Side-chain swaps in a minibinder against ribonuclease VapC

How can a binder cover exposed hydrocarbon without stranding the polar groups beside it? That was the problem at this site on ribonuclease VapC, where nonpolar side chains on helices lay next to glycine-containing loops and accessible backbone. Burying nonpolar surface is generally favorable, but a backbone group that loses its water needs a new hydrogen-bond partner.

The target sequence was: MRSVLDASAILAFLQGEPGADAVESVLTDQAHCSAVNWSEVAQKVRSAGGDWPVADALLSSYGIQIEPATIADAEAAARSWRRGSGLSLADRFCLALGERLGATVWTADTAWSSVADVRQIR

The starting minibinder, 69 residues long, was: MESRARLILRYGRKLISQQDDPSFKAAAERLIDDMEAFFNSGSDDKGVTAEVKQEGLDIVAELREALRQ

Modelled complex:
């Protein structure tokens, strides 16, 4: 099974929050992450005073696949925009990647509760 | 400081679980020096308690043992 993790799921794993064990299980089974969301994770780890090289090494040790953002992803993200949805551009790139790979998208963000084919880690 | 120690411990444990991975030796050799320096310089008032320090140094010892194989 292919899975895509958004930034909130990865951050929950790195911080040991509720749902971290579910994310670890996903990481061991062909996990993917958009480069857009990867940038968001790196930024948040660095801005919180964390050690990004170590976090990168940890996540990479699970074999996470960082997928480039494509023109097709950008166009899909534009089509999925809805006024008032609460989903950022980065969130919509995550969803676009899930669609392109035919993958389950995992999140810790409850704003995604109305999005089909998205699983909550907690 | 506590979150940095936690990440380092988790990575060390992950490496121990992957001793047969082709990248193990290079990753372990690089991590061991960083871990040892970090935990030896750490203090209780900076979030590196005696228990965390002992756990970190135990992982270093296990990684060193694995590298001798």
């Amino acid at each position: 099974m292919r899975s895509v993790l958004d930034a909130s799921a990865i951050l929950a794993f790195l911080q040991g929050e509720p749902g971290a064990d579910a994310v670890e299980s996903v990481l061991t089974d062909q996990a993917h992450c958009s480069a857009v969301n990867w940038s968001e994770v790196a930024q948040k780890v660095r801005s919180a005073g964390g050690d990004w090289p170590v976090a990168d090494a940890l996540l990479s040790s699970y074999g996470i696949q960082i997928e480039p953002a494509t023109i097709a992803d950008a166009e899909a993200a534009a089509r999925s925009w809805r006024r008032g949805s609460g989903l950022s551009l980065a969130d919509r790139f995550c969803l676009a990647l899930g669609e392109r790979l035919g993958a389950t998208v995992w999140t810790a963000d409850t704003a995604w509760s109305s999005v089909a084919d998205v699983r909550q880690i907690r | 400081m506590e979150s940095r120690a936690r990440l380092i411990l988790r990575y060390g444990r992950k490496l121990i679980s992957q001793q047969d991975d082709p990248s193990f030796k290079a990753a372990a050799e690089r991590l061991i020096d960083d871990m040892e320096a970090f935990f030896n310089s750490g203090s209780d008032d900076k979030g590196v308690t005696a228990e965390v320090k002992q756990e970190g140094l135990d992982i270093v010892a296990e990684l060193r043992e694995a590298l001798r194989q």

All structures and binding effects described here were computed, not observed in experiments.

The starting binder met the target mainly through its first helix. Binder R4 formed a salt bridge with target D51, while binder R6 and R10 hydrogen-bonded to the target backbone at Q15 and F13, respectively. Binder L7, I8 and Y11 lay against nonpolar side chains. Farther along, binder K14 and the loop residue Q18 both bonded to the backbone of target S61. Each step made one or more swaps in the best binder so far, called the template, and was compared with it.

1. Y11→E ranked lower than the starting design, which remained the template. The tyrosine had rested on target V54, A57 and L58, and with glutamate the binder could not be placed reliably. A carboxylate is costly to strip of water, and this nonpolar patch probably offered little in return.

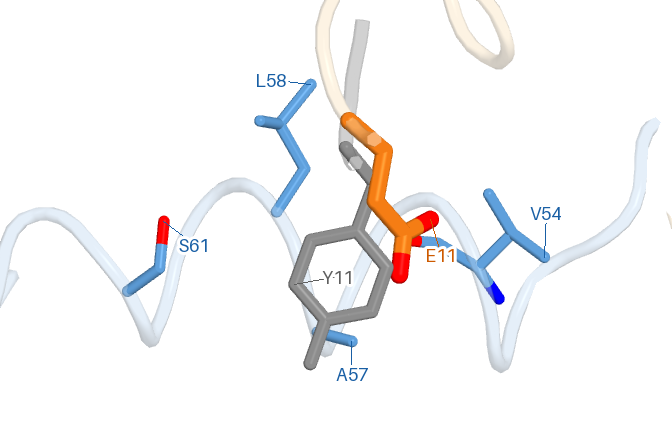
Y11→E is shown near target V54, A57, L58 and S61, with the old side chain gray, the new one orange and target residues blue. These views use one predicted model apiece and draw its polar contacts as dashes; the text follows the consensus of the predictions, so the two can differ.

2. With R4→F and L7→D together, computed binding went down, and neither swap was kept. Binder R4 had paired with target D51, and binder L7 had touched target L14 and A55. The variant gave no trustworthy pose. Losing the salt bridge or bringing a charge to nonpolar surface could each have hurt, but their effects could not be separated.

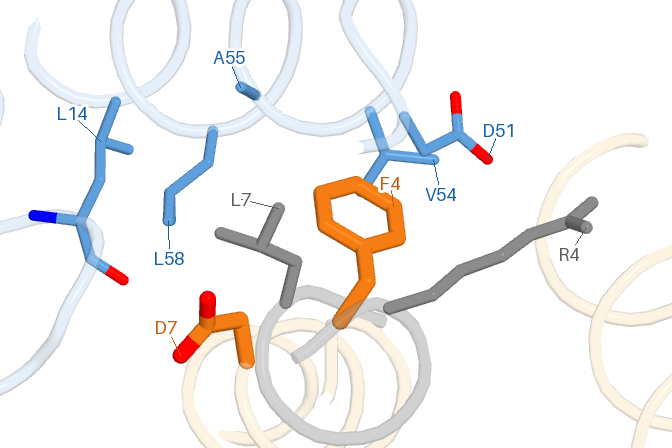
R4→F and L7→D are laid onto the earlier design's pose, beside target L14, D51, V54, A55 and L58.

3. The pair S3→F and R4→N ranked higher and became the template. Serine had made no steady contact, whereas phenylalanine settled against target L14, Q15, V45 and G50. Asparagine gave up the salt bridge but lay against target G50 and hydrogen-bonded to the backbone of G49 and D51. Meanwhile, binder L7 moved from target L14 to V54, and binder I8 left V54. Either the new ring packing or the backbone bonds could have helped, and this step alone did not distinguish them.

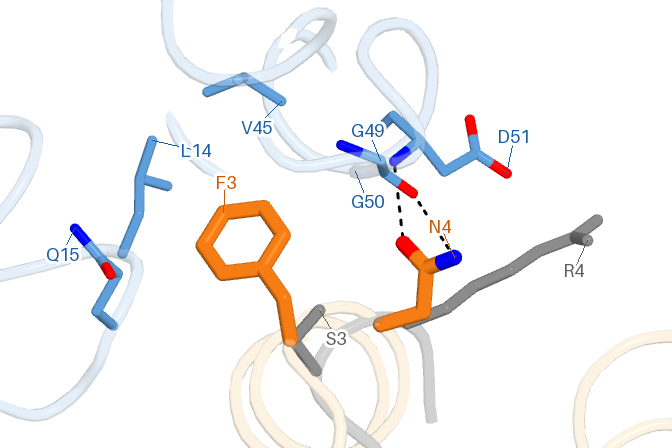
S3→F and R4→N appear with target L14, Q15, V45, G49, G50 and D51.

4. K14→G sent computed binding down, so lysine stayed. It had lain along target L58 and Y62 and bonded to the backbone of S61; the variant's placement was uncertain. Glycine removes the whole side chain and tends to destabilize helices, so both the interface and the fold may have suffered.

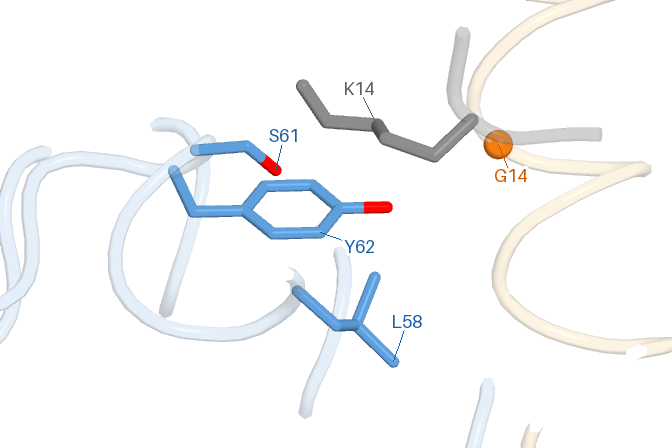
K14→G is shown beside target L58, S61 and Y62.

5. After R10→M, computed binding went up sharply, and the swap was carried forward. Methionine kept arginine's packing against target F13 and L58 but lost its hydrogen bond to the F13 backbone. A flexible, uncharged chain plausibly covered these hydrophobic residues without the cost of partly burying a charge. Nearby, binder R6 switched its backbone bond from target Q15 to L14, and binder L7 returned from target V54 to L14. Binder Q18 regained its bond to target S61, while binder K14 lost touch with target L58.

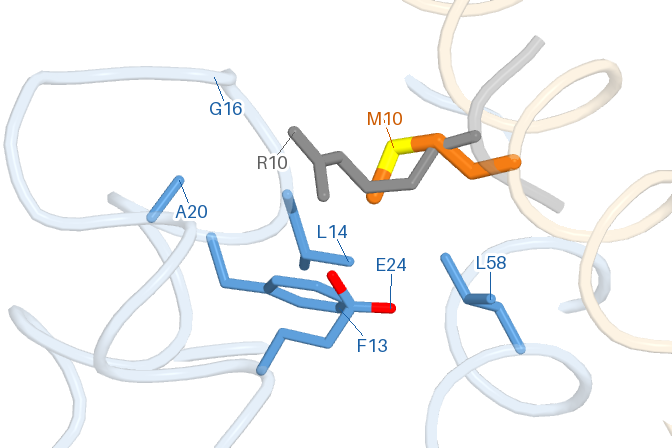
R10→M is shown among target F13, L14, G16, A20, E24 and L58.

6. L7→M left the ranking about level, and the template kept leucine. Methionine still touched target A55 but met G50 in place of L14, and binder R6 picked up target G16. The position apparently tolerated another aliphatic side chain of similar volume.

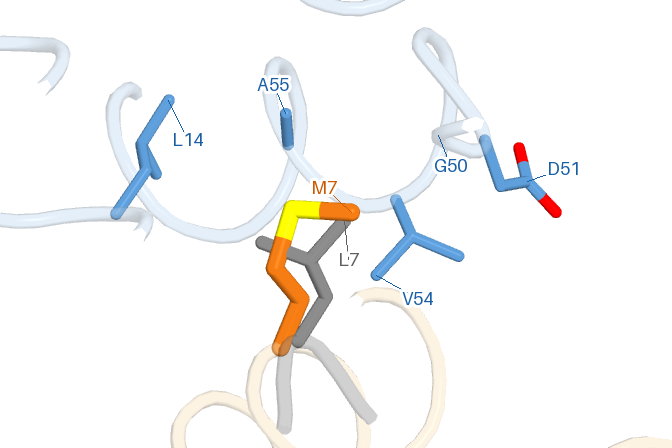
L7→M appears with target L14, G50, D51, V54 and A55.

7. Y11→L ranked far lower and was dropped. Leucine retained the tyrosine's contacts with target A57 and L58 and even added V54, so the contacts did not explain the loss. Tyrosine's longer reach or polar tip may have mattered.

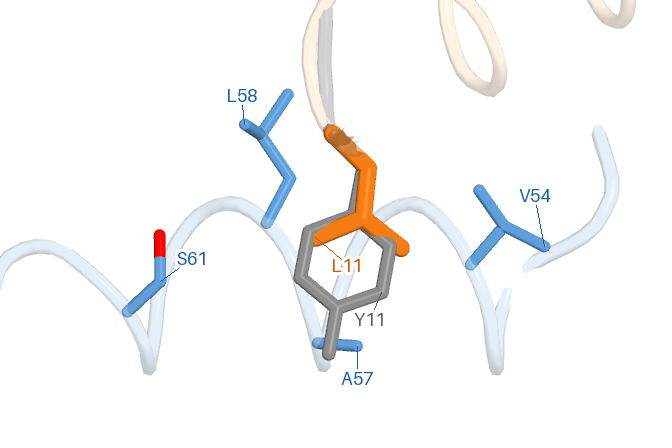
Y11→L is shown against target V54, A57, L58 and S61.

8. Combining L7→Y with Q18→L brought computed binding down, leaving the template as it was. Tyrosine kept target L14 and A55, added D51 and V54, and bonded to the D51 backbone, while binder position 18 lost its bond to target S61. The whole pose shifted: binder N4 left the target's G49–D51 loop for Q15, and binder F3 reached target L11. The larger ring may have displaced the helix, although neither swap was tested alone.

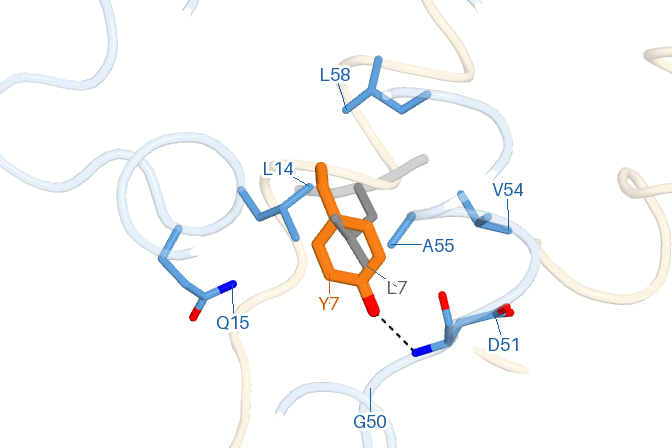
L7→Y is shown with target L14, Q15, G50, D51, V54, A55 and L58.

9. N4→R, which restored the starting residue, made little difference to computed binding, and asparagine was retained. Arginine only grazed target G49 and D51, where asparagine had bonded to the backbone. Binder R6 also lost its bond to target L14, but binder L7, Y11 and K14 gained packing against target G50, V54 and L58, respectively. The tie suggested that binder F3 had supplied most of the gain in step 3, though the template had changed since then.

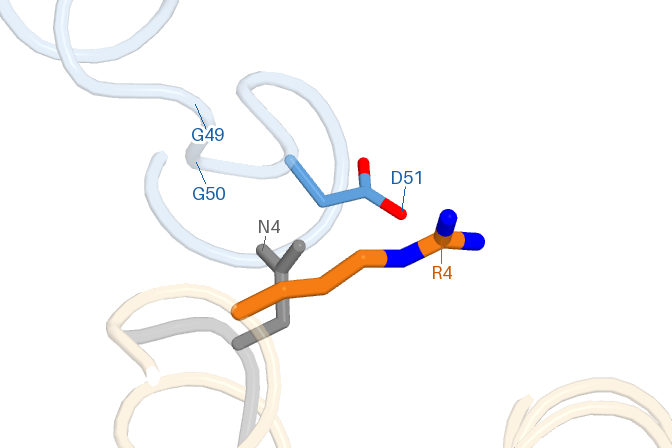
N4→R appears beside target G49, G50 and D51.

10. The Q18→N variant ranked about even with the template and did not replace it. Shorter by a methylene, asparagine merely brushed target S61 instead of bonding to its backbone. That hydrogen bond seemed to be worth little, perhaps because water could serve equally well.

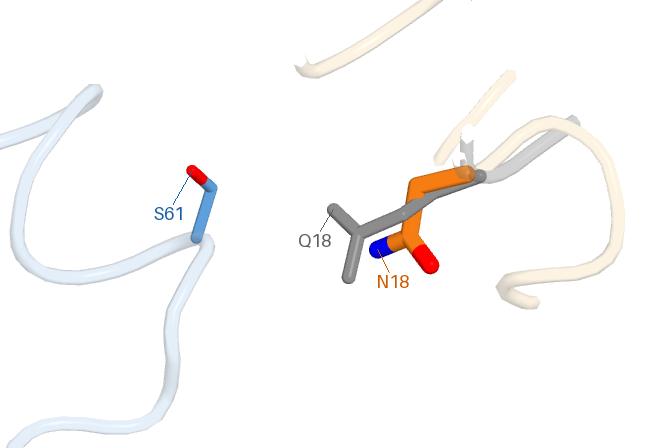
Q18→N is shown next to target S61.

11. With L7→E, computed binding went down steeply, and the swap was discarded. Leucine had sat against target L14 and A55, whereas no dependable pose emerged for glutamate. Placing a charge on this nonpolar surface was the likely penalty, suggesting that aspartate could have been a liability in step 2 as well.

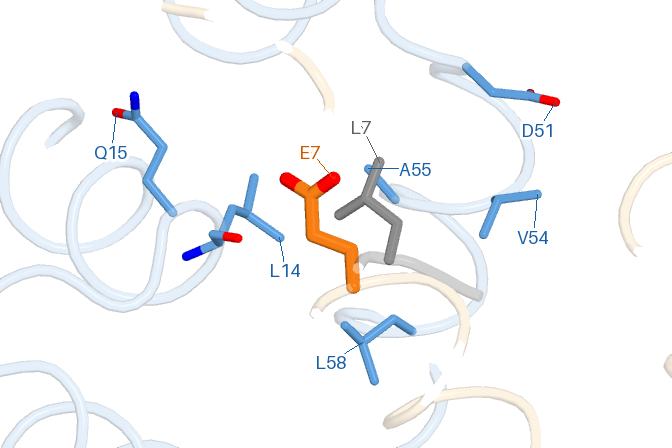
L7→E appears among target L14, Q15, D51, V54, A55 and L58.

12. M10→I ranked lower, so methionine stayed. Isoleucine held on to target L58 but lost F13, and new contacts from binder R6 to target L14 and G16 evidently did not compensate. Being shorter and branched near the backbone, isoleucine probably could not span the patch as methionine had.

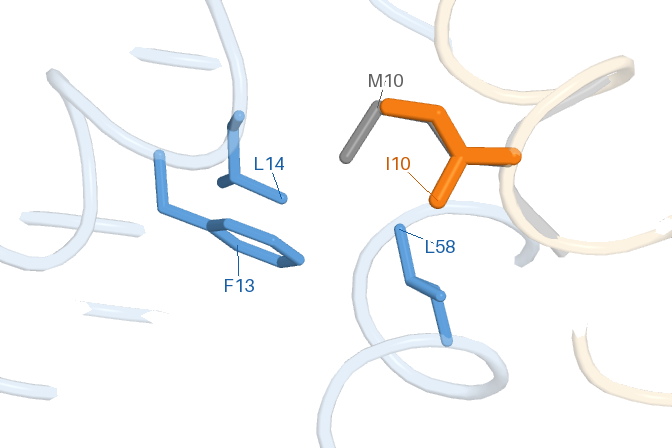
M10→I is shown with target F13, L14 and L58.

13. Made together, L7→Y and K14→Y ranked far lower and were set aside. In the template, leucine had touched target L14 and A55, and lysine had engaged target S61 and Y62. The variant's contacts could not be modelled with confidence. Crowding by either ring was plausible, but the loss could not be assigned to one swap.

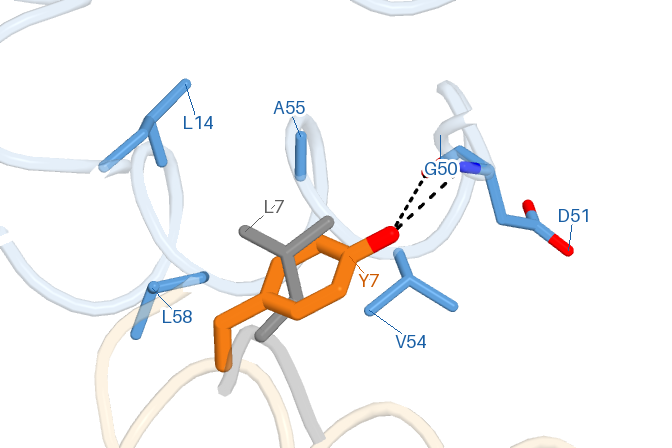
L7→Y appears beside target L14, G50, D51, V54, A55 and L58.

14. L7→T with Y11→I drove computed binding far down, and the template stood. The old residues had covered target L14, A55, A57 and L58, while the variant had no reliable placement. Both replacements were beta-branched, a shape that can pack awkwardly on a helix, and either may have fallen short of that surface.

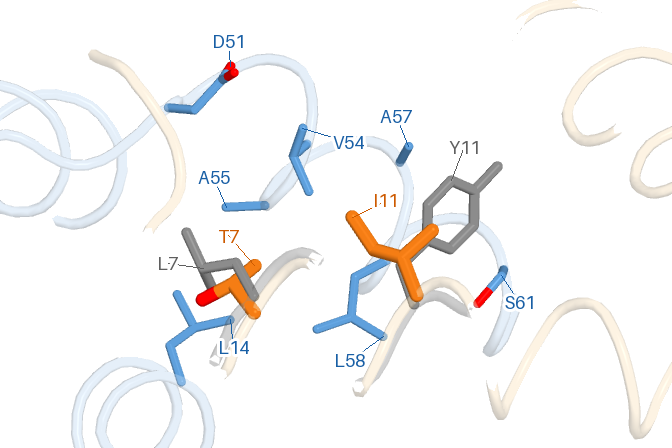
L7→T and Y11→I are laid onto the earlier design's pose, near target L14, V54, A55, A57 and L58.

15. Y11→R left computed binding essentially unchanged, and tyrosine was kept. Arginine lay against the same target residues, A57 and L58, although binder K14 lost its bond to target S61. Like tyrosine, arginine is long, with a flat group and a polar end. That resemblance may explain why it served where leucine and glutamate had not.

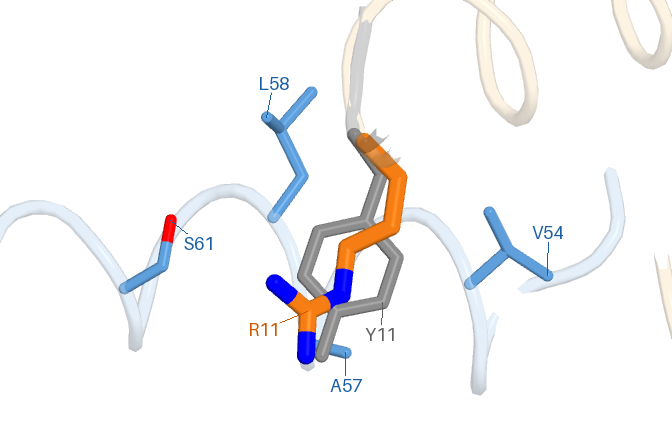
Y11→R is shown near target V54, A57, L58 and S61.

16. With Q18→T, the ranking hardly moved, and the swap was not adopted. Threonine lost the bond to target S61 and made no lasting contact of its own, again implying that the bond was dispensable.

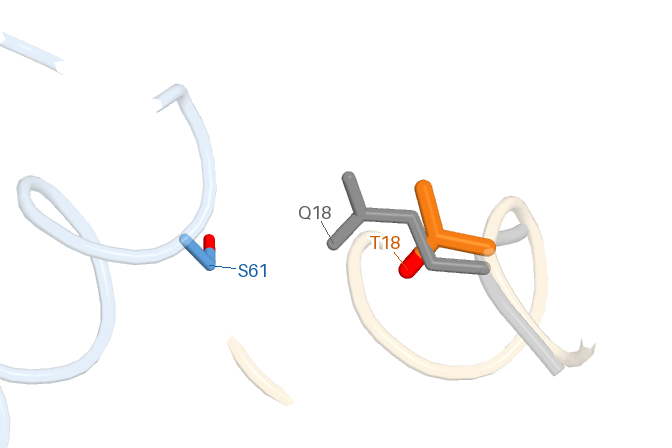
Q18→T appears alongside target S61.

17. L7→F ranked far lower, so leucine remained. The ring kept target L14 and A55 and also reached V45, G50, D51 and V54. Touching more of the target evidently did not mean fitting it better. A rigid aromatic group probably crowded a space that accommodated leucine or methionine, consistent with both variants that had carried tyrosine here.

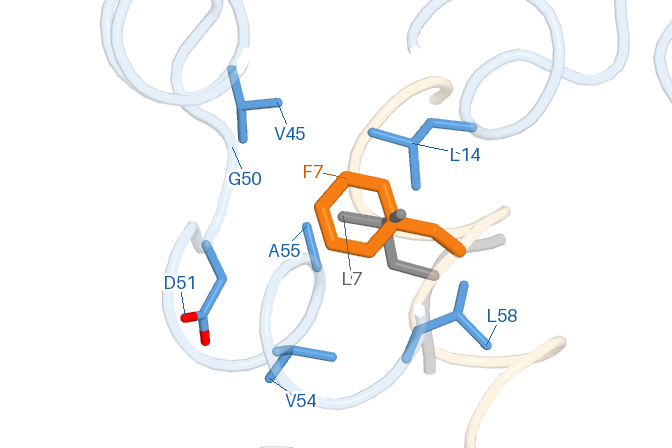
L7→F is shown among target L14, V45, G50, D51, V54, A55 and L58.

18. After Q18→M, computed binding went up, and this variant became the template. Methionine gave up the backbone bond and only skimmed target S61, so the contacts did not account for the gain. Hydrophobicity alone was not established as the cause, since leucine had been tried here only alongside another swap.

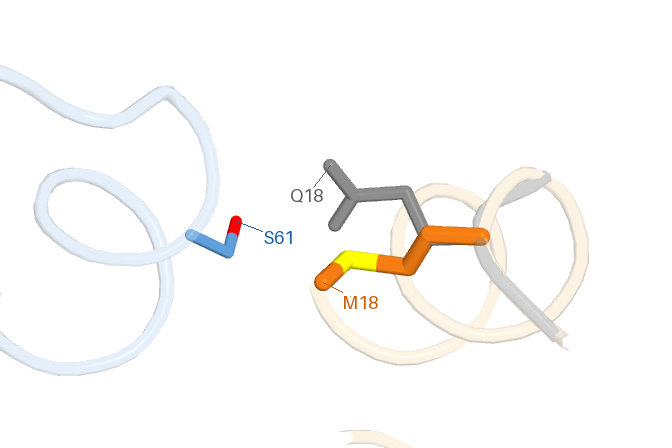
Q18→M is shown beside target S61.

The design from step 18 was the best overall. It carried S3→F, R4→N, R10→M and Q18→M, ranked far higher than the start, and had a confidently predicted interface.

Its sequence was: MEFNARLILMYGRKLISMQDDPSFKAAAERLIDDMEAFFNSGSDDKGVTAEVKQEGLDIVAELREALRQ

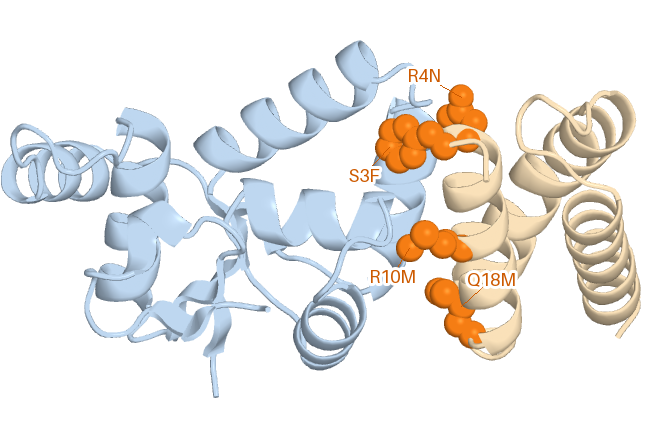
The whole final complex is shown with the target pale blue, the binder pale orange and the side chains that differ from the start as orange spheres.

For this target, the predictions favored a helix with well-fitted nonpolar side chains at binder positions 3, 7 and 10. Phenylalanine at 3 covered target L14, Q15, V45, A48 and G50, though its benefit was inferred indirectly. Position 7, over target A55, called for leucine or methionine. At 10, methionine spanning target F13 and L58 was preferred to both arginine and isoleucine. Binder I8, never varied, added contact with target V54.

Around that core, the predictions favored a long, polar-tipped residue, tyrosine or arginine, at binder position 11 over target A57 and L58, and lysine at binder position 14 against target S61 and Y62. Binder N4 and R6 supplied hydrogen bonds to the target backbone, although arginine did about as well at 4 and position 6 was untested. Methionine ranked best at binder position 18 despite scarcely meeting the target.

The binder choices to avoid, by these predictions, were acidic residues at 7 or 11, an aromatic ring at 7, shorter branched side chains at 10 or 11, and glycine at 14. Neither extra contacts nor a preserved hydrogen bond reliably signalled better computed binding; the size, reach and charge of each side chain appeared to matter more.